# Designing an antibody Fv against a Brevundimonas RelE/ParE toxin

The target is a type II toxin-antitoxin system RelE/ParE family toxin from an unclassified Brevundimonas.

Target sequence (residues cited without a prefix): MEIASIRHKALRQFAETGRSKGLPAALVGRLTNILAYIDAIATEDELLFPPNFGAHRLTGDRAGVWSLVLTRNWRLTFRVTPDLEIEDMDLEDYH

Starting Fv (heavy chain H: and light chain L:, each numbered sequentially): VH: QVQLQESGPGLVAPSQSLSITCTVSGFKLFLYRINWVRQPPGKGLEWLGMIGILDITTYNSALKSRLSISKDNSKSQVFLKMNSLHTDDTARYYCARTRHGRFDYWGQGTTVTVSS VL: DIVLTQSPASLSASVGETVTITCRASGNINNYLAWYQQKQGKSPQLLVYYASKLADGVPSRFSGSGSGTQYSLKINSLQPDDFGSYYCQHQLGFTVTFGGGTKLEIK

Computed backbone of the complex, before any changes:
Amino acid sequence: MEIASIRHKALRQFAETGRSKGLPAALVGRLTNILAYIDAIATEDELLFPPNFGAHRLTGDRAGVWSLVLTRNWRLTFRVTPDLEIEDMDLEDYH
Amino acid sequence: QVQLQESGPGLVAPSQSLSITCTVSGFKLFLYRINWVRQPPGKGLEWLGMIGILDITTYNSALKSRLSISKDNSKSQVFLKMNSLHTDDTARYYCARTRHGRFDYWGQGTTVTVSS
Amino acid sequence: DIVLTQSPASLSASVGETVTITCRASGNINNYLAWYQQKQGKSPQLLVYYASKLADGVPSRFSGSGSGTQYSLKINSLQPDDFGSYYCQHQLGFTVTFGGGTKLEIK
Repeated sequence: MEIASIRHKALRQFAETGRSKGLPAALVGRLTNILAYIDAIATEDELLFPPNFGAHRLTGDRAGVWSLVLTRNWRLTFRVTPDLEIEDMDLEDYH
Repeated sequence: QVQLQESGPGLVAPSQSLSITCTVSGFKLFLYRINWVRQPPGKGLEWLGMIGILDITTYNSALKSRLSISKDNSKSQVFLKMNSLHTDDTARYYCARTRHGRFDYWGQGTTVTVSS
Repeated sequence: DIVLTQSPASLSASVGETVTITCRASGNINNYLAWYQQKQGKSPQLLVYYASKLADGVPSRFSGSGSGTQYSLKINSLQPDDFGSYYCQHQLGFTVTFGGGTKLEIK
């Protein structure tokens, strides 16, 4: 699925240049693996296939937003459009 | 306007290396997967490999030992290199953009002839 | 790896006829199948994706169908501009597979 926009500045720079400045160093390896997987899949349901991603949709005011576990305190979040594009990709600190 | 354009050497001797450049415009290269596909004269399409986010690559297993794909996101360019050329590598070479597991935009292709 | 088998390998038909080209997958591909048209001397162009959805600007006389392992491209009321080659394609994970192609010649 195409990643059409990345909201988080340091994540966008990482995706564009490979430079990880501004990202928690502990996330870089996992972000690399998750971004590669998301880029390669063709369907929304494939987000659920890796058991270690902890992928789920949020509820309430954030209904329709996907959340993936990076670490105990960090989440990768995004929307999937009806055209199967990923928008508003962001890193969230759940400290 | 999404556009892809290949530029290659035309004629190459056997045992040498092939280098082709795909120049893209109308989209942010770093977000999209670009594929290389070739077509020998009068024959079908053969997928060679791809490069995607964070320069992650995958190759056709039959050709993997001879292929290298790289890119420069700042120049909007994708590069194909193939080593140890044979006359069977004579083909039209295309770059194409992936969208949802399918190729929505193709370059016009560049013909490479491998001949002494 | 998925193997795609197209049939027929070549086909001749007259303007105004209806033709059907088939693509068979070696395993279930869950409708993740695309069809491409390649006119002589030109690049391939996307016609159909997700087995049955028409790409933008494709005439409604083209239609895709199928499920599981069996898929078809149908061209109603052939026009002179429809001659060329047709390919099916699937992607599973990172691996891309093309069918062998079908050459359509207009009588």

All structures and outcomes here are model predictions, and none has been checked by experiment.

## CDR-H1 and neighbouring loops

Trial 1. What does H:R33H/L:Y32L, in CDR-H1 and CDR-L1, do?

Prediction: The pair scores far below the starting design, which remains the template, meaning the best design so far. In the template, H:R33 forms a salt bridge with target D39 and hydrogen-bonds to its backbone, while L:Y32 rests against T43. The variant cannot be placed reliably, and this trial cannot apportion the loss between the changes.

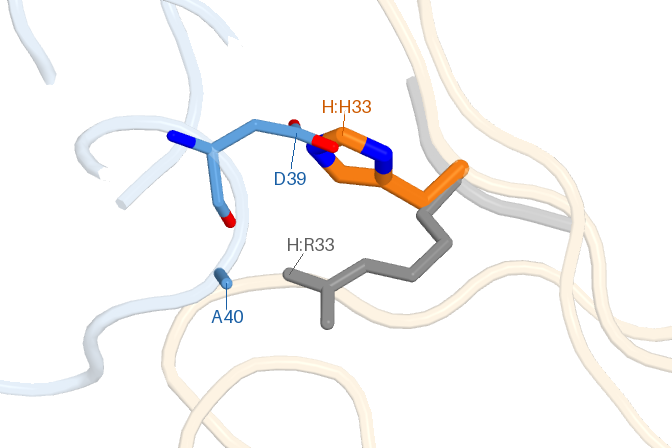
H:R33H is laid onto the template's pose beside target D39 and A40, with the old side chain gray, the new one orange and target residues blue. Throughout, dashed lines are the polar contacts of just the one model drawn; the text goes by what most predictions agree on, which may be fewer bonds.

Trial 2. What about H:R33Y alone?

Prediction: This change is expected to hurt greatly and is dropped. Again the binding geometry is uncertain. A rigid, neutral ring probably cannot reproduce the bonds that flexible arginine makes with D39.

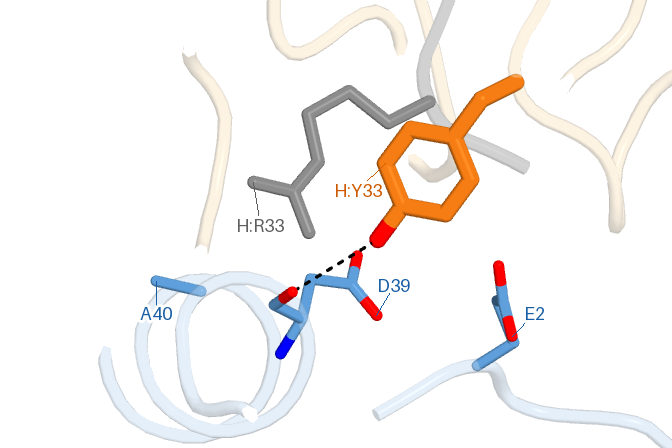
H:R33Y is shown with target E2, D39 and A40.

Trial 3. How does H:F30I, also in CDR-H1, fare?

Prediction: The modelled interaction gets weaker, so phenylalanine stays. Its ring lies against A15 and E16 on a target helix, whereas isoleucine here reaches only E16. A flat ring may suit this surface better than a branched chain.

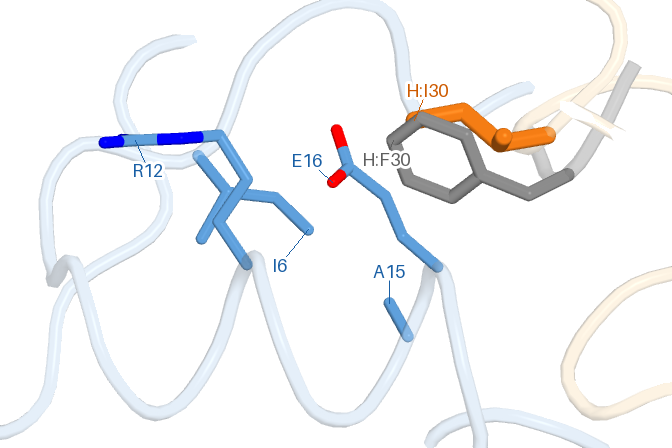
H:F30I is shown with target I6, R12, A15 and E16.

Trial 4. What follows from H:I53A in CDR-H2?

Prediction: Predicted binding is much weaker, and the template stands. H:I53 nestles against the helical residues A15, L35 and D39. Alanine would probably leave a gap there, though the variant yields no dependable structure to confirm it.

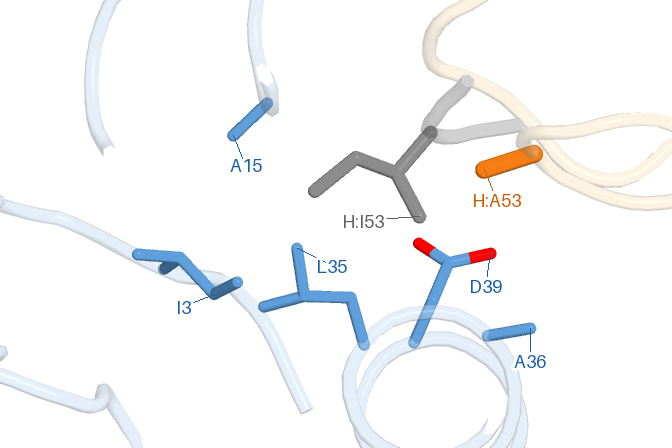
H:I53A is shown with target I3, A15, L35, A36 and D39.

Trial 5. What happens with H:R33N/H:T98Y, in CDR-H1 and CDR-H3?

Prediction: The pair scores about level with the template and is not adopted. Asparagine gives up the salt bridge but hydrogen-bonds to both the side chain and backbone of D39. H:T98 only grazes E2, while tyrosine bonds to the backbone of A40. Hydrogen bonding to D39 may be enough without a charge, or the tyrosine may offset a loss.

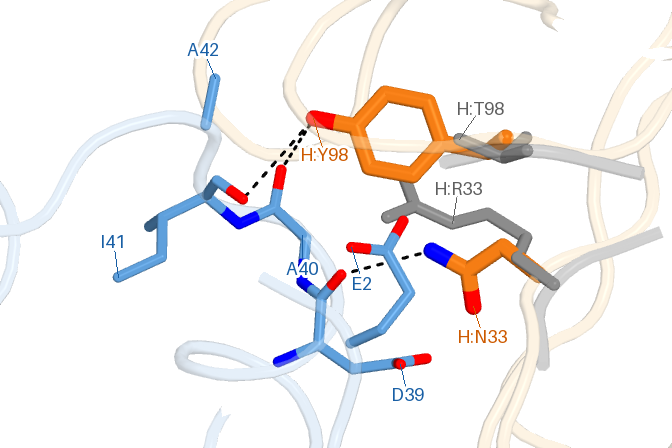
H:R33N/H:T98Y is shown with target E2, D39, A40, I41 and A42.

## In and around CDR-H3

Trial 6. How does H:I53L/H:H100Q, in CDR-H2 and CDR-H3, compare?

Prediction: The modelled interaction gets stronger, and both changes enter the template. Leucine keeps the D39 contact and exchanges A15 and L35 for I3. Glutamine retains the hydrogen bond from its own backbone to E2 and the one to the D83 backbone, but lacks histidine's other E2 bond and its L84 contacts. H:Y32 also parts from E2, and L:Y32 from T43. These contacts do not explain the gain, and neither change can be credited alone.

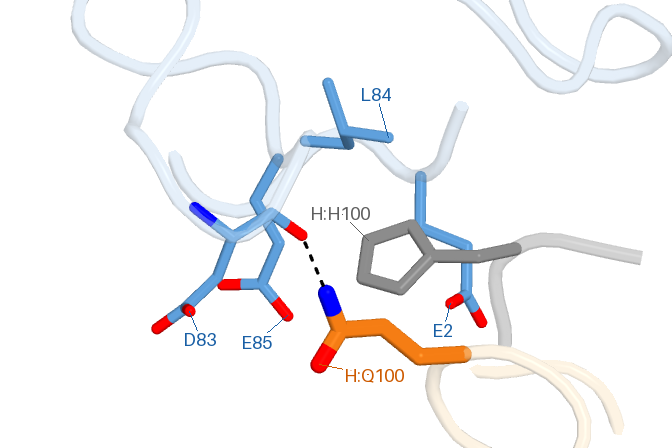
H:H100Q is shown with target E2, D83, L84 and E85.

Trial 7. What does adding a side chain with H:G101Q do?

Prediction: It is expected to help and is carried forward. Glycine has no consistent contact, whereas glutamine reaches A42 in a target loop, and H:Y32 regains its contact with E2. The added contact surface plausibly accounts for the gain.

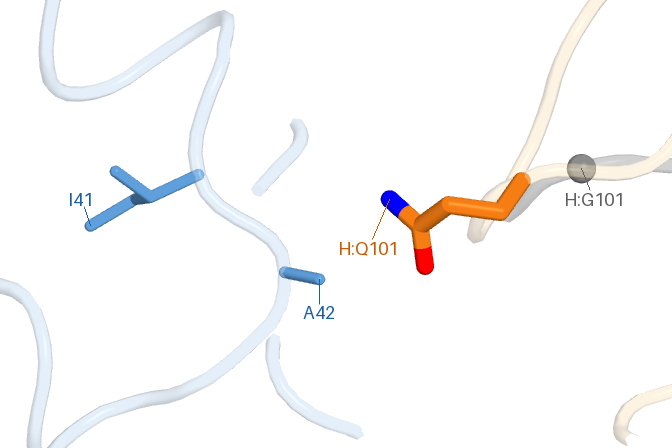
H:G101Q is shown with target I41 and A42.

Trial 8. What comes of H:R99Y in the same CDR?

Prediction: Predicted binding is stronger, and tyrosine joins the template. Arginine forms a salt bridge with E85 on a target strand. Tyrosine hydrogen-bonds to E85 instead and lies against both it and E2. Ring packing plus a polar bond seems to be worth more here than the charge pair.

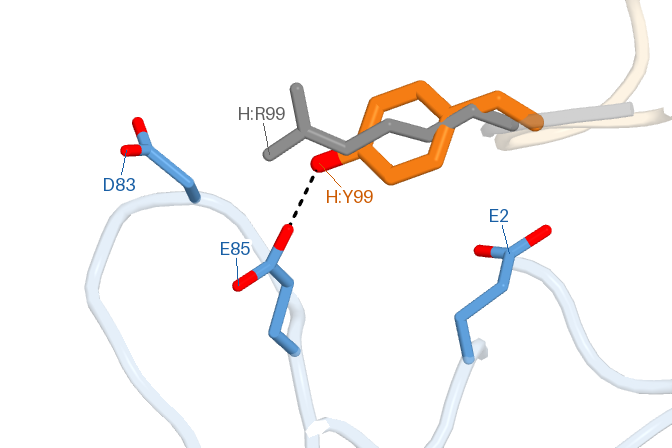
H:R99Y is shown with target E2, D83 and E85.

## The target's helices and strand

Trial 9. What is the effect of H:L54G in CDR-H2?

Prediction: The variant scores below the template and is set aside. Leucine covers a largely nonpolar patch formed by F14, A15, T32 and L35, while glycine merely brushes A15. Lost hydrophobic packing is the likely cause.

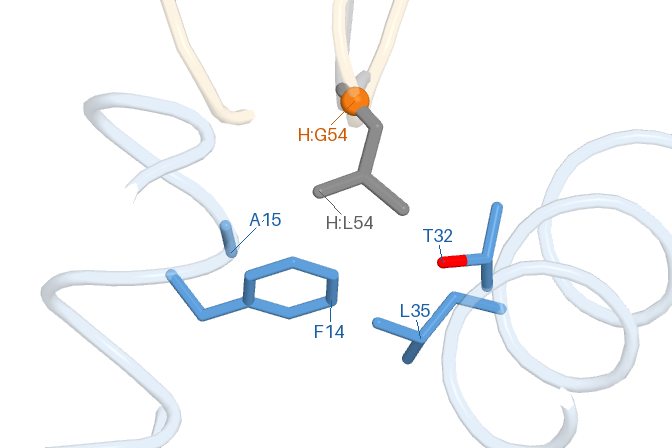
H:L54G is shown with target F14, A15, T32 and L35.

Trial 10. How does L:F94M in CDR-L3 turn out?

Prediction: Predicted binding is about the same, so phenylalanine remains. The ring touches A40, and methionine makes no lasting contact, which suggests that this contact contributes little.

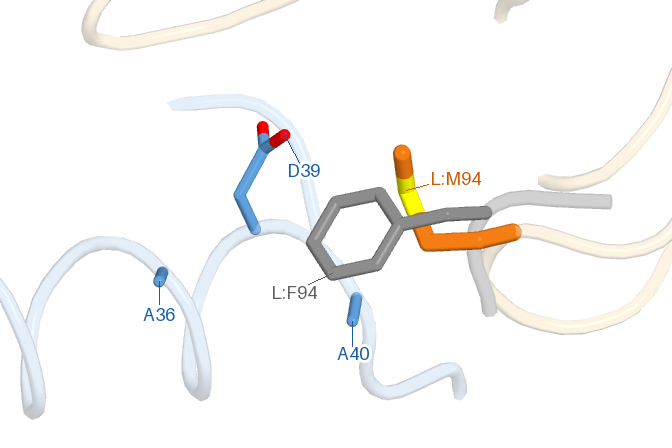
L:F94M is shown with target A36, D39 and A40.

Trial 11. What does H:Q100A do in CDR-H3?

Prediction: The modelled interaction gets much weaker, and glutamine is kept. In the current template, it hydrogen-bonds to the backbones of both D83 and L84 and leans on L84. Alanine retains only the bond from its own backbone to E2, and a new backbone bond between L:G93 and A40 does not compensate. This position appears to need a polar side chain long enough to reach the target's main chain.

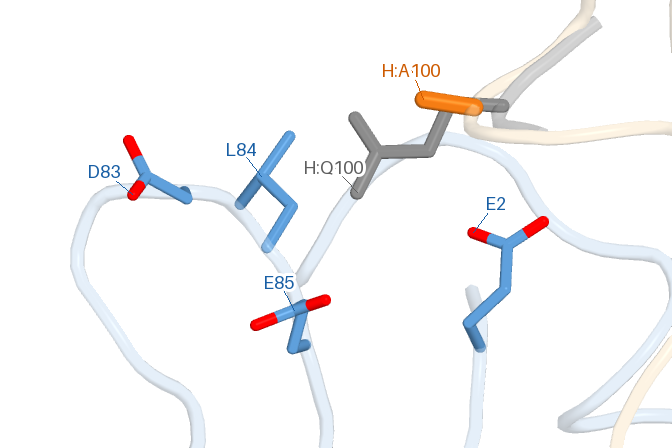
H:Q100A is shown with target E2, D83, L84 and E85.

Trial 12. What results from H:F30K/H:L54I, in CDR-H1 and CDR-H2?

Prediction: Together they are expected to hurt, and neither is kept. Lysine stays against E16 and forms a salt bridge with it, but loses A15. Isoleucine covers the same patch as leucine and adds a backbone-to-backbone hydrogen bond with A15. Elsewhere, H:L31 gains contacts with A15 and E16, and L:F94 with A36. The added contacts do not explain the decline; losing the ring at H:30 could, but neither change is isolated.

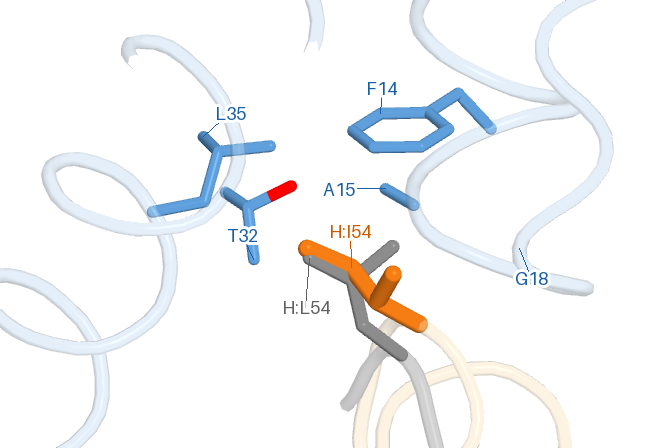
H:L54I is shown with target F14, A15, G18, T32 and L35.

## The surfaces around target E16 and A40

Trial 13. How does H:F30Y compare?

Prediction: The modelled interaction is essentially unchanged, and the template stays. Tyrosine lies against A15 and E16 as phenylalanine does. The ring seems to be the useful feature, with the hydroxyl adding little.

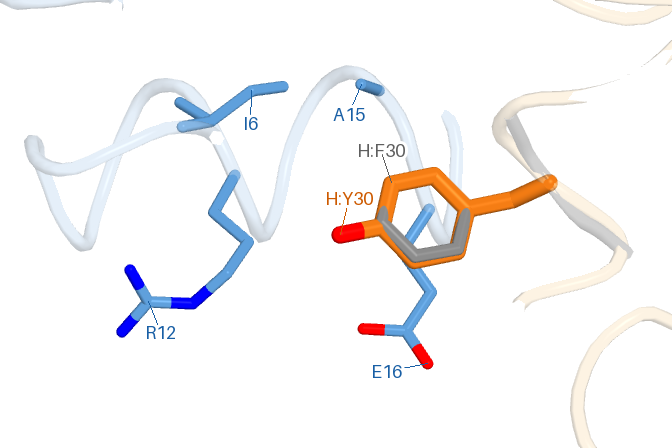
H:F30Y is shown with target I6, R12, A15 and E16.

Trial 14. What happens with L:G93W in CDR-L3?

Prediction: It is expected to make little difference and is not adopted. Glycine scarcely meets A40, while tryptophan spreads across Y37, A40 and I41. The contacts alone do not show why this larger footprint brings no gain.

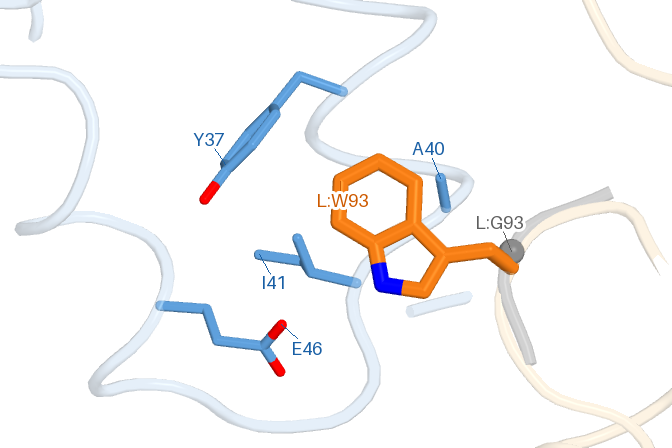
L:G93W is shown with target Y37, A40, I41 and E46.

Trial 15. What does H:F30I/H:T98G, in CDR-H1 and CDR-H3, do?

Prediction: Predicted binding is far weaker, so the pair is dropped. Isoleucine keeps both A15 and E16 this time, and glycine, like threonine, only skims E2. Elsewhere, H:L31 loses I3 and H:Y32 loses E2, while H:R33 gains a salt bridge with E2 and L:F94 meets D39. H:F30I alone scores below an earlier template, and glycine may add to the cost by loosening CDR-H3, though it is not tested separately.

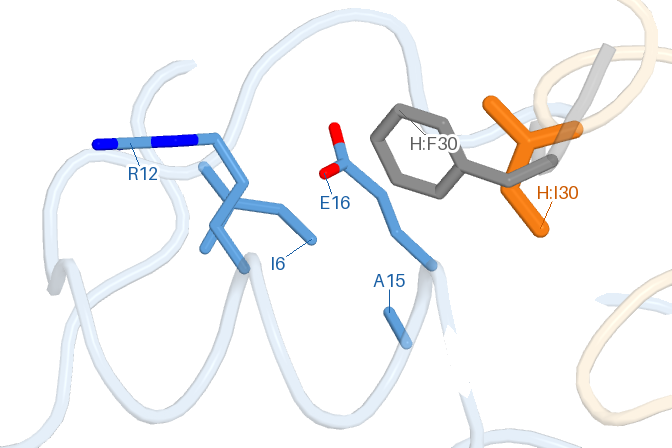
H:F30I is shown with target I6, R12, A15 and E16.

## The whole interface

The best design carries H:I53L/H:R99Y/H:H100Q/H:G101Q. It scores far above the starting design, and its interface is predicted with confidence.

Final Fv: VH: QVQLQESGPGLVAPSQSLSITCTVSGFKLFLYRINWVRQPPGKGLEWLGMIGLLDITTYNSALKSRLSISKDNSKSQVFLKMNSLHTDDTARYYCARTYQQRFDYWGQGTTVTVSS VL: DIVLTQSPASLSASVGETVTITCRASGNINNYLAWYQQKQGKSPQLLVYYASKLADGVPSRFSGSGSGTQYSLKINSLQPDDFGSYYCQHQLGFTVTFGGGTKLEIK

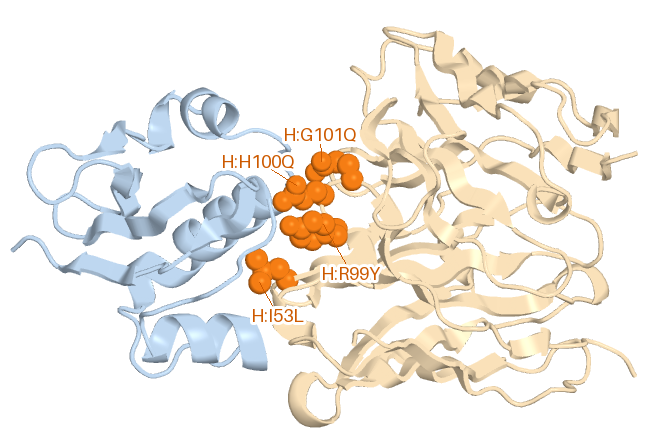
The final complex is shown with the target pale blue, the binder pale orange and the side chains that differ from the start as orange spheres.

The predictions favor an interface carried mainly by the heavy chain. Against the target's helices, they favor an aromatic ring at H:30 for A15 and E16, and substantial aliphatic side chains in CDR-H2, where H:L53 meets L35 and D39 and H:L54 covers F14, A15, T32 and L35. H:33 appears to need a hydrogen-bonding partner for D39: arginine, or asparagine when accompanied by H:T98Y.

In CDR-H3, they favor tyrosine at H:99 against E2 and E85, a long polar side chain such as glutamine at H:100 for the D83 and L84 backbones, and glutamine over glycine at H:101 to reach A42. The changes tried at L:93 and L:94 have little predicted effect.

The predictions argue against shrinking H:53, H:54 or H:100 to very small residues, putting a ring at H:33, or removing the ring at H:30.